Engineer: The target is a bacterial acyl carrier protein, which carries growing fatty acid chains between enzymes.

Its sequence: MTEQEIIEKTNRVFEEAFEIEAERLVPDAHIFSDLGLDSLDIVDLIVALQKSFGVKIRNEEAVRDIRTLADIYRFIATIKQDEAAKQG

The starting minibinder: SKKRKKRLARRRALRRIYEEAAARQGVSAGVEELSEEAAFWMMFTVLRRAFGDLDELERRVEALQ

The predicted pose of the binder on its target:
């Protein structure tokens, strides 16, 4: 899965599940302060991302450090890399 | 709109599920005193402990719709 595919699928979740306008989805946008999501929204976001990418997001320290949209892109990329290595 | 109503219904379901799970685990459910990041981390931890992965959480949320 390419970086561009990750960006597109992630942004679609924000647009469709949380009704966030595409022009607000810039890589430096802070999830809480810029996109206006709260902690419950982030839980639901995680669930939606798992469904969209077909991955399991477990209790990782990386989830704790996510602050921006770009952080989410990198986090998903890491998970997809790890899954590809395991499925070989 | 339908998307907004669905989002709000999902939020109510998630809050209820979290509060019940926290109570069963003996964890204080009060997140209002925490930063959004700390509140998320606590909710994520409680829900992961209760459901393993969050795919089962999705089924529970939809059951409450």
């Amino acid at each position: 899965m390419t970086e561009q595919e990750i960006i597109e699928k992630t942004n679609r979740v924000f647009e469709e599940a949380f009704e966030i306008e595409a022009e607000r989805l810039v890589p430096d946008a802070h999830i809480f302060s810029d996109l206006g999501l709260d902690s419950l929204d982030i839980v639901d976001l995680i669930v939606a991302l798992q469904k969209s990418f077909g991955v399991k997001i477990r209790n990782e320290e990386a989830v704790r450090d996510i602050r921006t949209l770009a952080d989410i892109y990198r986090f998903i990329a890491t998970i997809k890399q790890d899954e590809a290595a395991k499925q070989g | 709109s339908k998307k907004r109503k669905k989002r709000l219904a999902r939020r109510r379901a998630l809050r209820r599920i979290y509060e019940e799970a926290a109570a069963r685990q003996g964890v204080s459910a009060g997140v209002e005193e925490l930063s959004e990041e700390a509140a998320f981390w606590m909710m994520f931890t409680v829900l992961r402990r209760a459901f393993g992965d969050l795919d089962e959480l999705e089924r529970r949320v939809e059951a409450l719709q």

What is the site like?

Analyst: It is largely helical. The target's Leu40, Ile42, Val43, Ile46, Val47 and Val63 form a hydrophobic patch, bordered by acidic Asp38, Asp41 and Asp44 and a loop bearing Lys56 and Arg58. The structures are computed, and each effect on binding is a prediction rather than a measurement.

Engineer: Round one edits the binder's serine 1 to lysine, glutamate 36 to aspartate and arginine 48 to glutamine. Is binding diminished?

Analyst: No, predicted binding is undiminished but no better, so the starting design remains the current lead. Lys1 loses the hydrogen bond to target Glu19, and Asp36 loses those to target Ser39. Gln48 removes a positive charge beside target Arg58, so gains and losses may cancel.

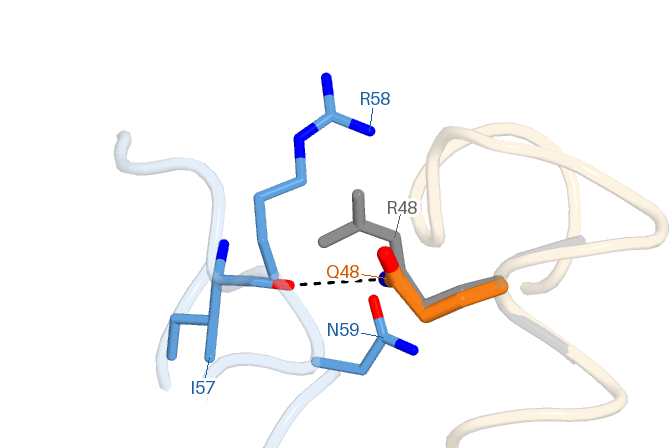
Arginine 48 to glutamine near target Arg58 and Asn59, with the old side chain gray, the new orange and target residues blue. Only one of the repeated predictions is pictured each time, with dashes for its possible hydrogen bonds; the text counts only contacts that most of the models share.

Engineer: My colleague thinks arginine 48 to leucine, alone, weakens binding. Is that so?

Analyst: No, it is predicted to bind more strongly and becomes the current lead. On the second helix, Arg48 hydrogen-bonds to the backbone of target Arg58 but puts like charges together. Leucine gives up that bond and rests against target Arg58 and Glu60, probably gaining from packing without repulsion.

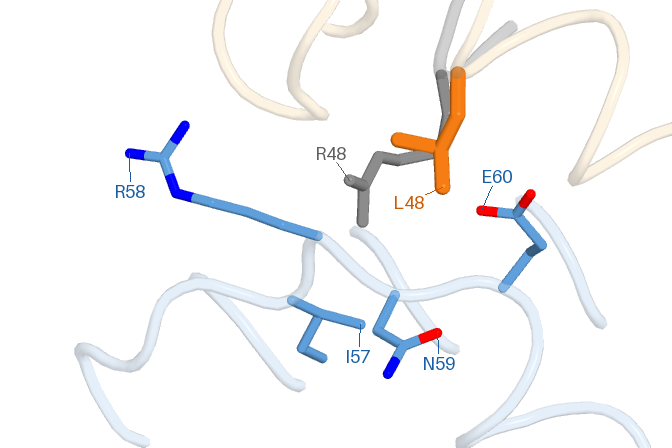
Arginine 48 to leucine beside target Arg58 and Glu60.

Engineer: Would glutamate 58 to aspartate be a step backward?

Analyst: More like standing still, by prediction, and it is not kept. This third-helix residue still touches target Val47 and gains a salt bridge to target Lys51, but binder Leu54 loses target Gln50, perhaps offsetting the gain.

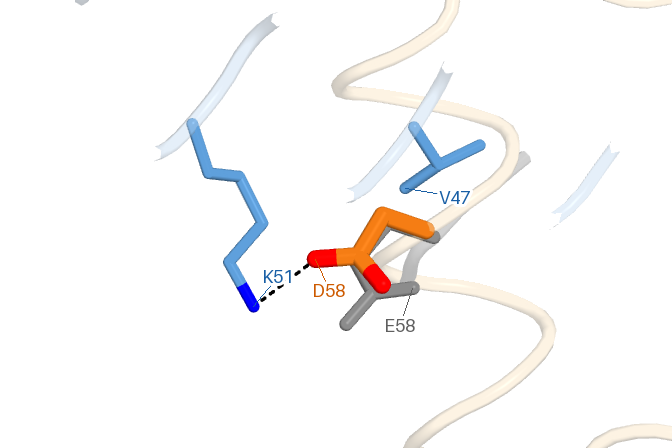
Glutamate 58 to aspartate near target Val47 and Lys51.

Engineer: Is binding diminished with glutamate 36 to phenylalanine and leucine 48 to valine?

Analyst: Yes, greatly in the prediction, and both are dropped. No reliable complex emerges, so only the old contacts offer clues. Phenylalanine cannot supply Glu36's side-chain hydrogen bonds to target Ser39, and valine may be too short to reach the target's Arg58 loop. Either could be responsible.

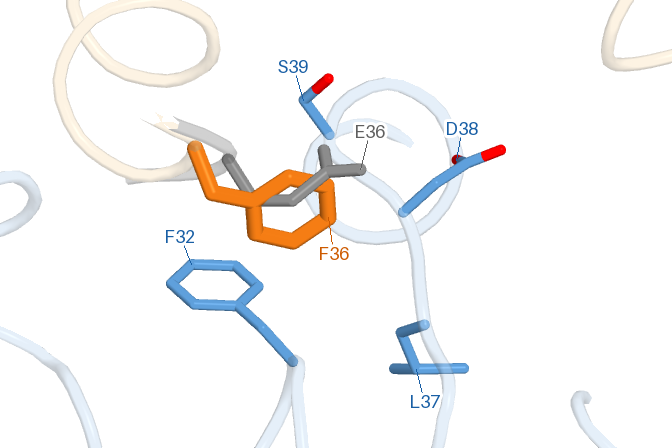
Glutamate 36 to phenylalanine near target Phe32, Asp38 and Ser39.

Engineer: My colleague expects poorer binding from glutamate 36 to proline with phenylalanine 44 to tyrosine. Do you agree?

Analyst: No, modelled binding is stronger, and the pair joins the current lead. Pro36 keeps the contact with target Phe32 and the backbone hydrogen bond to Ser39, while removing an acid beside target Asp38. Tyr44 retains packing against target Ile46 and Val63 and adds a hydrogen bond to the Arg58 backbone. Both are plausible contributors.

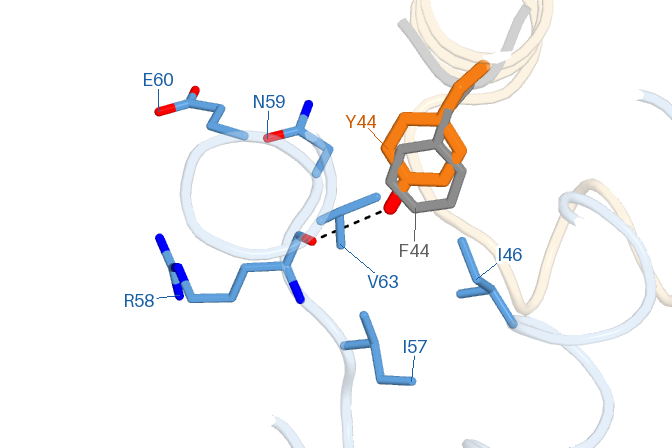
Phenylalanine 44 to tyrosine among target Ile46, Arg58 and Val63.

Engineer: Would proline 36 to aspartate with tyrosine 44 to phenylalanine set us back?

Analyst: Yes, predicted binding worsens, so Pro36 and Tyr44 stay. Without the hydroxyl, the bond to target Arg58 disappears, and Asp36 lacks proline's backbone bond to target Ser39. This supports the previous pair without separating their effects.

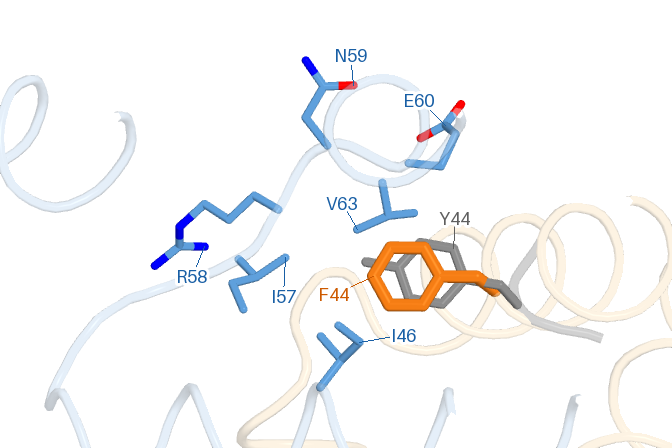
Tyrosine 44 to phenylalanine among target Ile46, Arg58 and Val63.

Engineer: Does glutamate 58 to aspartate diminish binding in the current lead?

Analyst: Yes, here it is computed to be weaker, and Glu58 stays. The bridge to target Lys51 forms again, but binder Leu14 loses target Asp44 and binder Leu54 loses target Gln50. A new salt bridge apparently need not make up for lost packing.

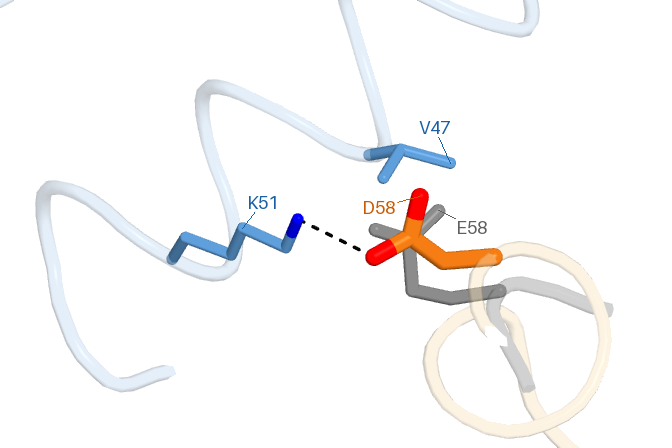
Glutamate 58 to aspartate beside target Val47 and Lys51.

Engineer: My colleague suspects methionine 42 to arginine binds more poorly. Does it?

Analyst: No, expected binding is comparable, and the current lead stands. Neither side chain at this second-helix position makes lasting contact with the target, which probably explains the tolerance.

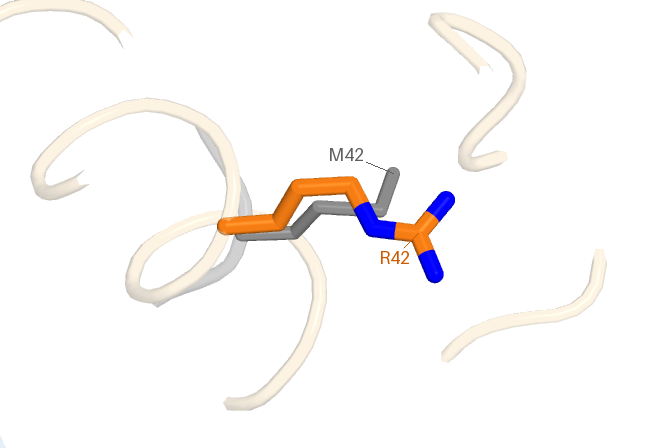
Methionine 42 to arginine, with no target residue close enough to draw.

Engineer: Would leucine 14 to glutamate, tyrosine 44 to serine and leucine 57 to glutamine be a step backward?

Analyst: Yes, a large predicted one, with no dependable bound structure, and none is kept. In the current lead, Leu14 lies against target Leu40, Val43 and Asp44, Tyr44 covers Ile46 and Val63, and Leu57 grazes Val43 and Val47. Polar replacements likely strip away hydrophobic cover, and Glu14 could also repel target Asp44.

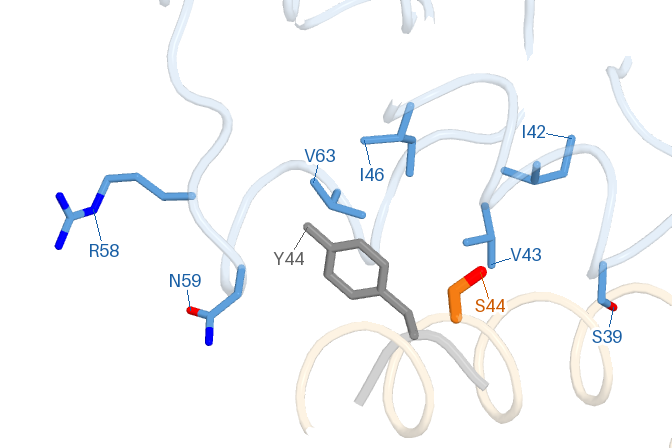
Tyrosine 44 to serine, overlaid on the earlier design's pose, near target Ile46, Arg58 and Val63.

Engineer: Is binding diminished by phenylalanine 40 to isoleucine?

Analyst: Yes, predicted binding falls sharply, so Phe40 stays. Its ring, on the second helix, spans target Ser39, Ile42, Val43, Ile46 and Val63. Isoleucine reaches only Phe32 and Ile42, and the backbone bond to Ser39 goes. Being hydrophobic seems insufficient here without the ring's size and shape.

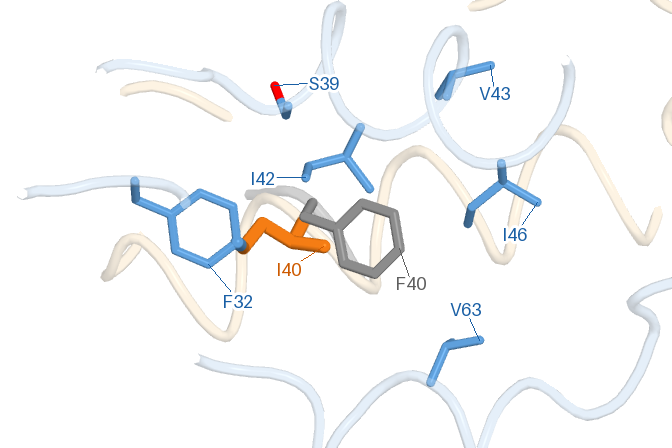
Phenylalanine 40 to isoleucine among target Ile42, Val43, Ile46 and Val63.

Engineer: My colleague expects weaker binding from leucine 14 to tryptophan, tryptophan 41 to aspartate and leucine 54 to asparagine. Is that the prediction?

Analyst: Yes, far weaker, and all are discarded. Trp14 hydrogen-bonds to target Asp44 but leaves Leu40. Asp41 forms a salt bridge with target Arg64 but leaves Glu60. Asn54 bonds to target Gln50 and Ile57 but leaves Val47. Binder Pro36 and Phe40 also lose their backbone bonds to target Ser39, so the new polar contacts may come at the cost of overall fit.

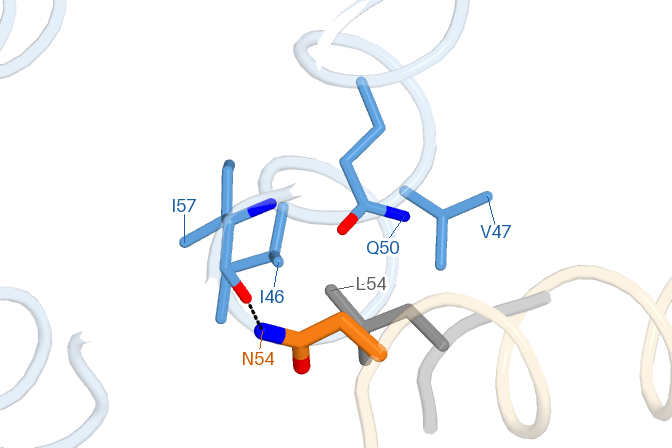
Leucine 54 to asparagine near target Ile46, Val47, Gln50 and Ile57.

Engineer: Would leucine 47 to tryptophan be a step backward?

Analyst: Yes, modelled binding is much worse, and Leu47 stays. Leucine only brushes target Val43, whereas tryptophan packs against it. However, binder Leu14 loses target Asp44, Arg15 loses Leu40, and Pro36 loses its bond to Ser39. The bulky ring may wedge the surfaces apart.

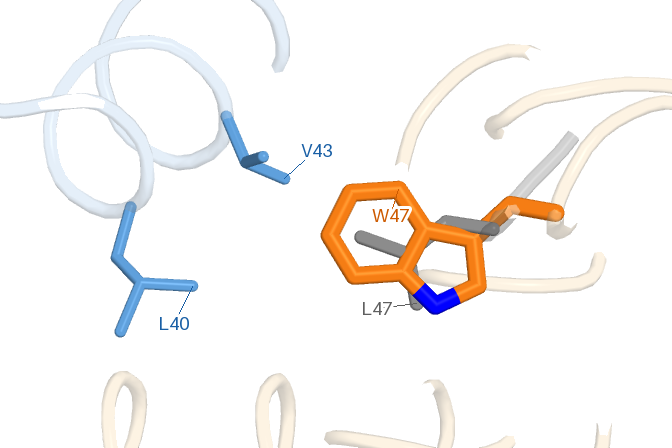
Leucine 47 to tryptophan near target Leu40 and Val43.

Engineer: Do lysine 3 to arginine, aspartate 53 to asparagine and valine 61 to isoleucine diminish binding?

Analyst: No, predicted binding is enhanced, and this becomes the current lead. Arg3, on the first helix, settles against target Glu19, which lysine only skims. Asn53, in a loop, gives up the salt bridge to target Lys56, and Ile61 just reaches target Asp44. These modest shifts do not clearly explain the gain.

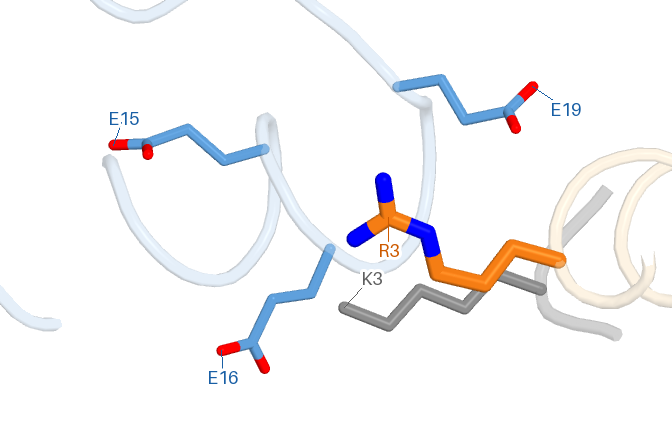
Lysine 3 to arginine near target Glu15, Glu16 and Glu19.

Engineer: My colleague thinks glutamate 37 to serine with isoleucine 61 to lysine binds more poorly. Is that true?

Analyst: Yes, far more poorly in the prediction, with no credible complex, so neither is adopted. Glu37 packs against target Phe32 and forms a salt bridge with Arg67, which short, neutral serine cannot reproduce. Ile61 has little target contact, though lysine might disturb the binder's own packing.

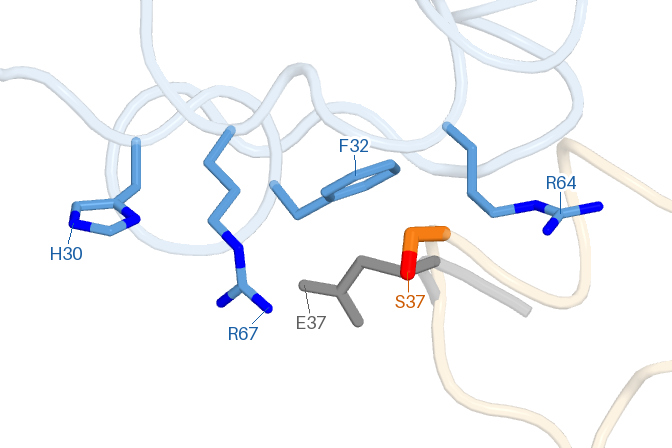
Glutamate 37 to serine near target Phe32 and Arg67.

Engineer: Would lysine 6 to arginine, alanine 50 to glutamine and glutamate 58 to aspartate be a step backward?

Analyst: Predicted binding stays about level, and the current lead is unchanged. Asp58 trades an acidic neighbor, target Asp44, for the bridge to target Lys51, but Arg6 brings a positive charge near that same lysine. The effects may cancel, while position 50 stays clear of the target.

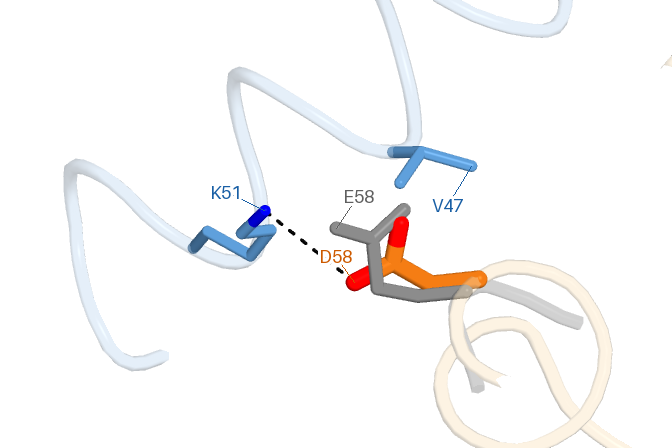
Glutamate 58 to aspartate with target Val47 and Lys51.

Engineer: Is binding diminished with leucine 14 to methionine, glutamate 37 to glutamine and leucine 47 to lysine?

Analyst: Yes, severely by prediction, with no trustworthy pose, and none carries forward. Gln37 cannot form the salt bridge to target Arg67, Lys47 would put a charge beside target Val43, and Met14 may fit less snugly against target Leu40 and Val43. The blame cannot be divided.

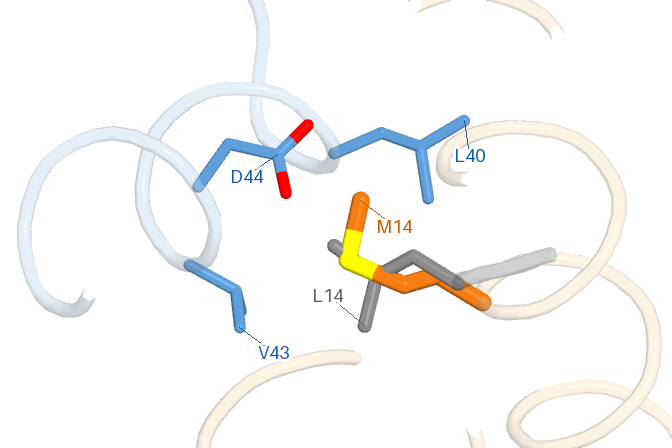
Leucine 14 to methionine near target Leu40, Val43 and Asp44.

Engineer: Which design is best overall?

Analyst: The one from round thirteen, carrying Arg3, Pro36, Tyr44, Leu48, Asn53 and Ile61. It is predicted to bind far better than the start, with a confidently modelled interface.

Its sequence: SKRRKKRLARRRALRRIYEEAAARQGVSAGVEELSPEAAFWMMYTVLLRAFGNLDELERRIEALQ

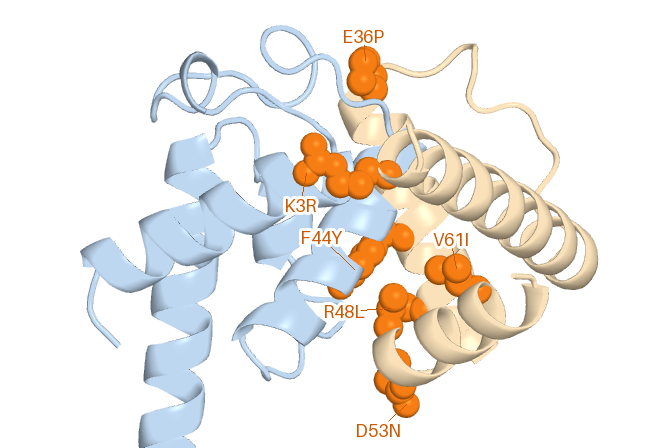
The final complex, with the target pale blue, the binder pale orange and side chains that differ from the start as orange spheres.

Engineer: What does this target want from a binder?

Analyst: The predictions favor close-fitting hydrophobic side chains over its central patch. Binder position 40 needs a broad ring like phenylalanine, and position 47 prefers leucine to tryptophan. Leucines at 14 and 54 and tryptophan at 41 look worth keeping, though they change only alongside other edits. Near the target's Arg58 loop, leucine beats arginine at 48, and Tyr44, which reaches that backbone, is favored together with Pro36 by target Phe32 and Ser39.

At the rim, the best model pairs binder Arg7, Arg10 and Arg11 with the target's Asp38, Asp41 and Asp44, although those arginines go unedited, and binder Glu37 with target Arg67. The predictions argue against polar residues over the patch, extra bulk at 47, a like charge beside target Arg58, and new salt bridges that cost existing packing.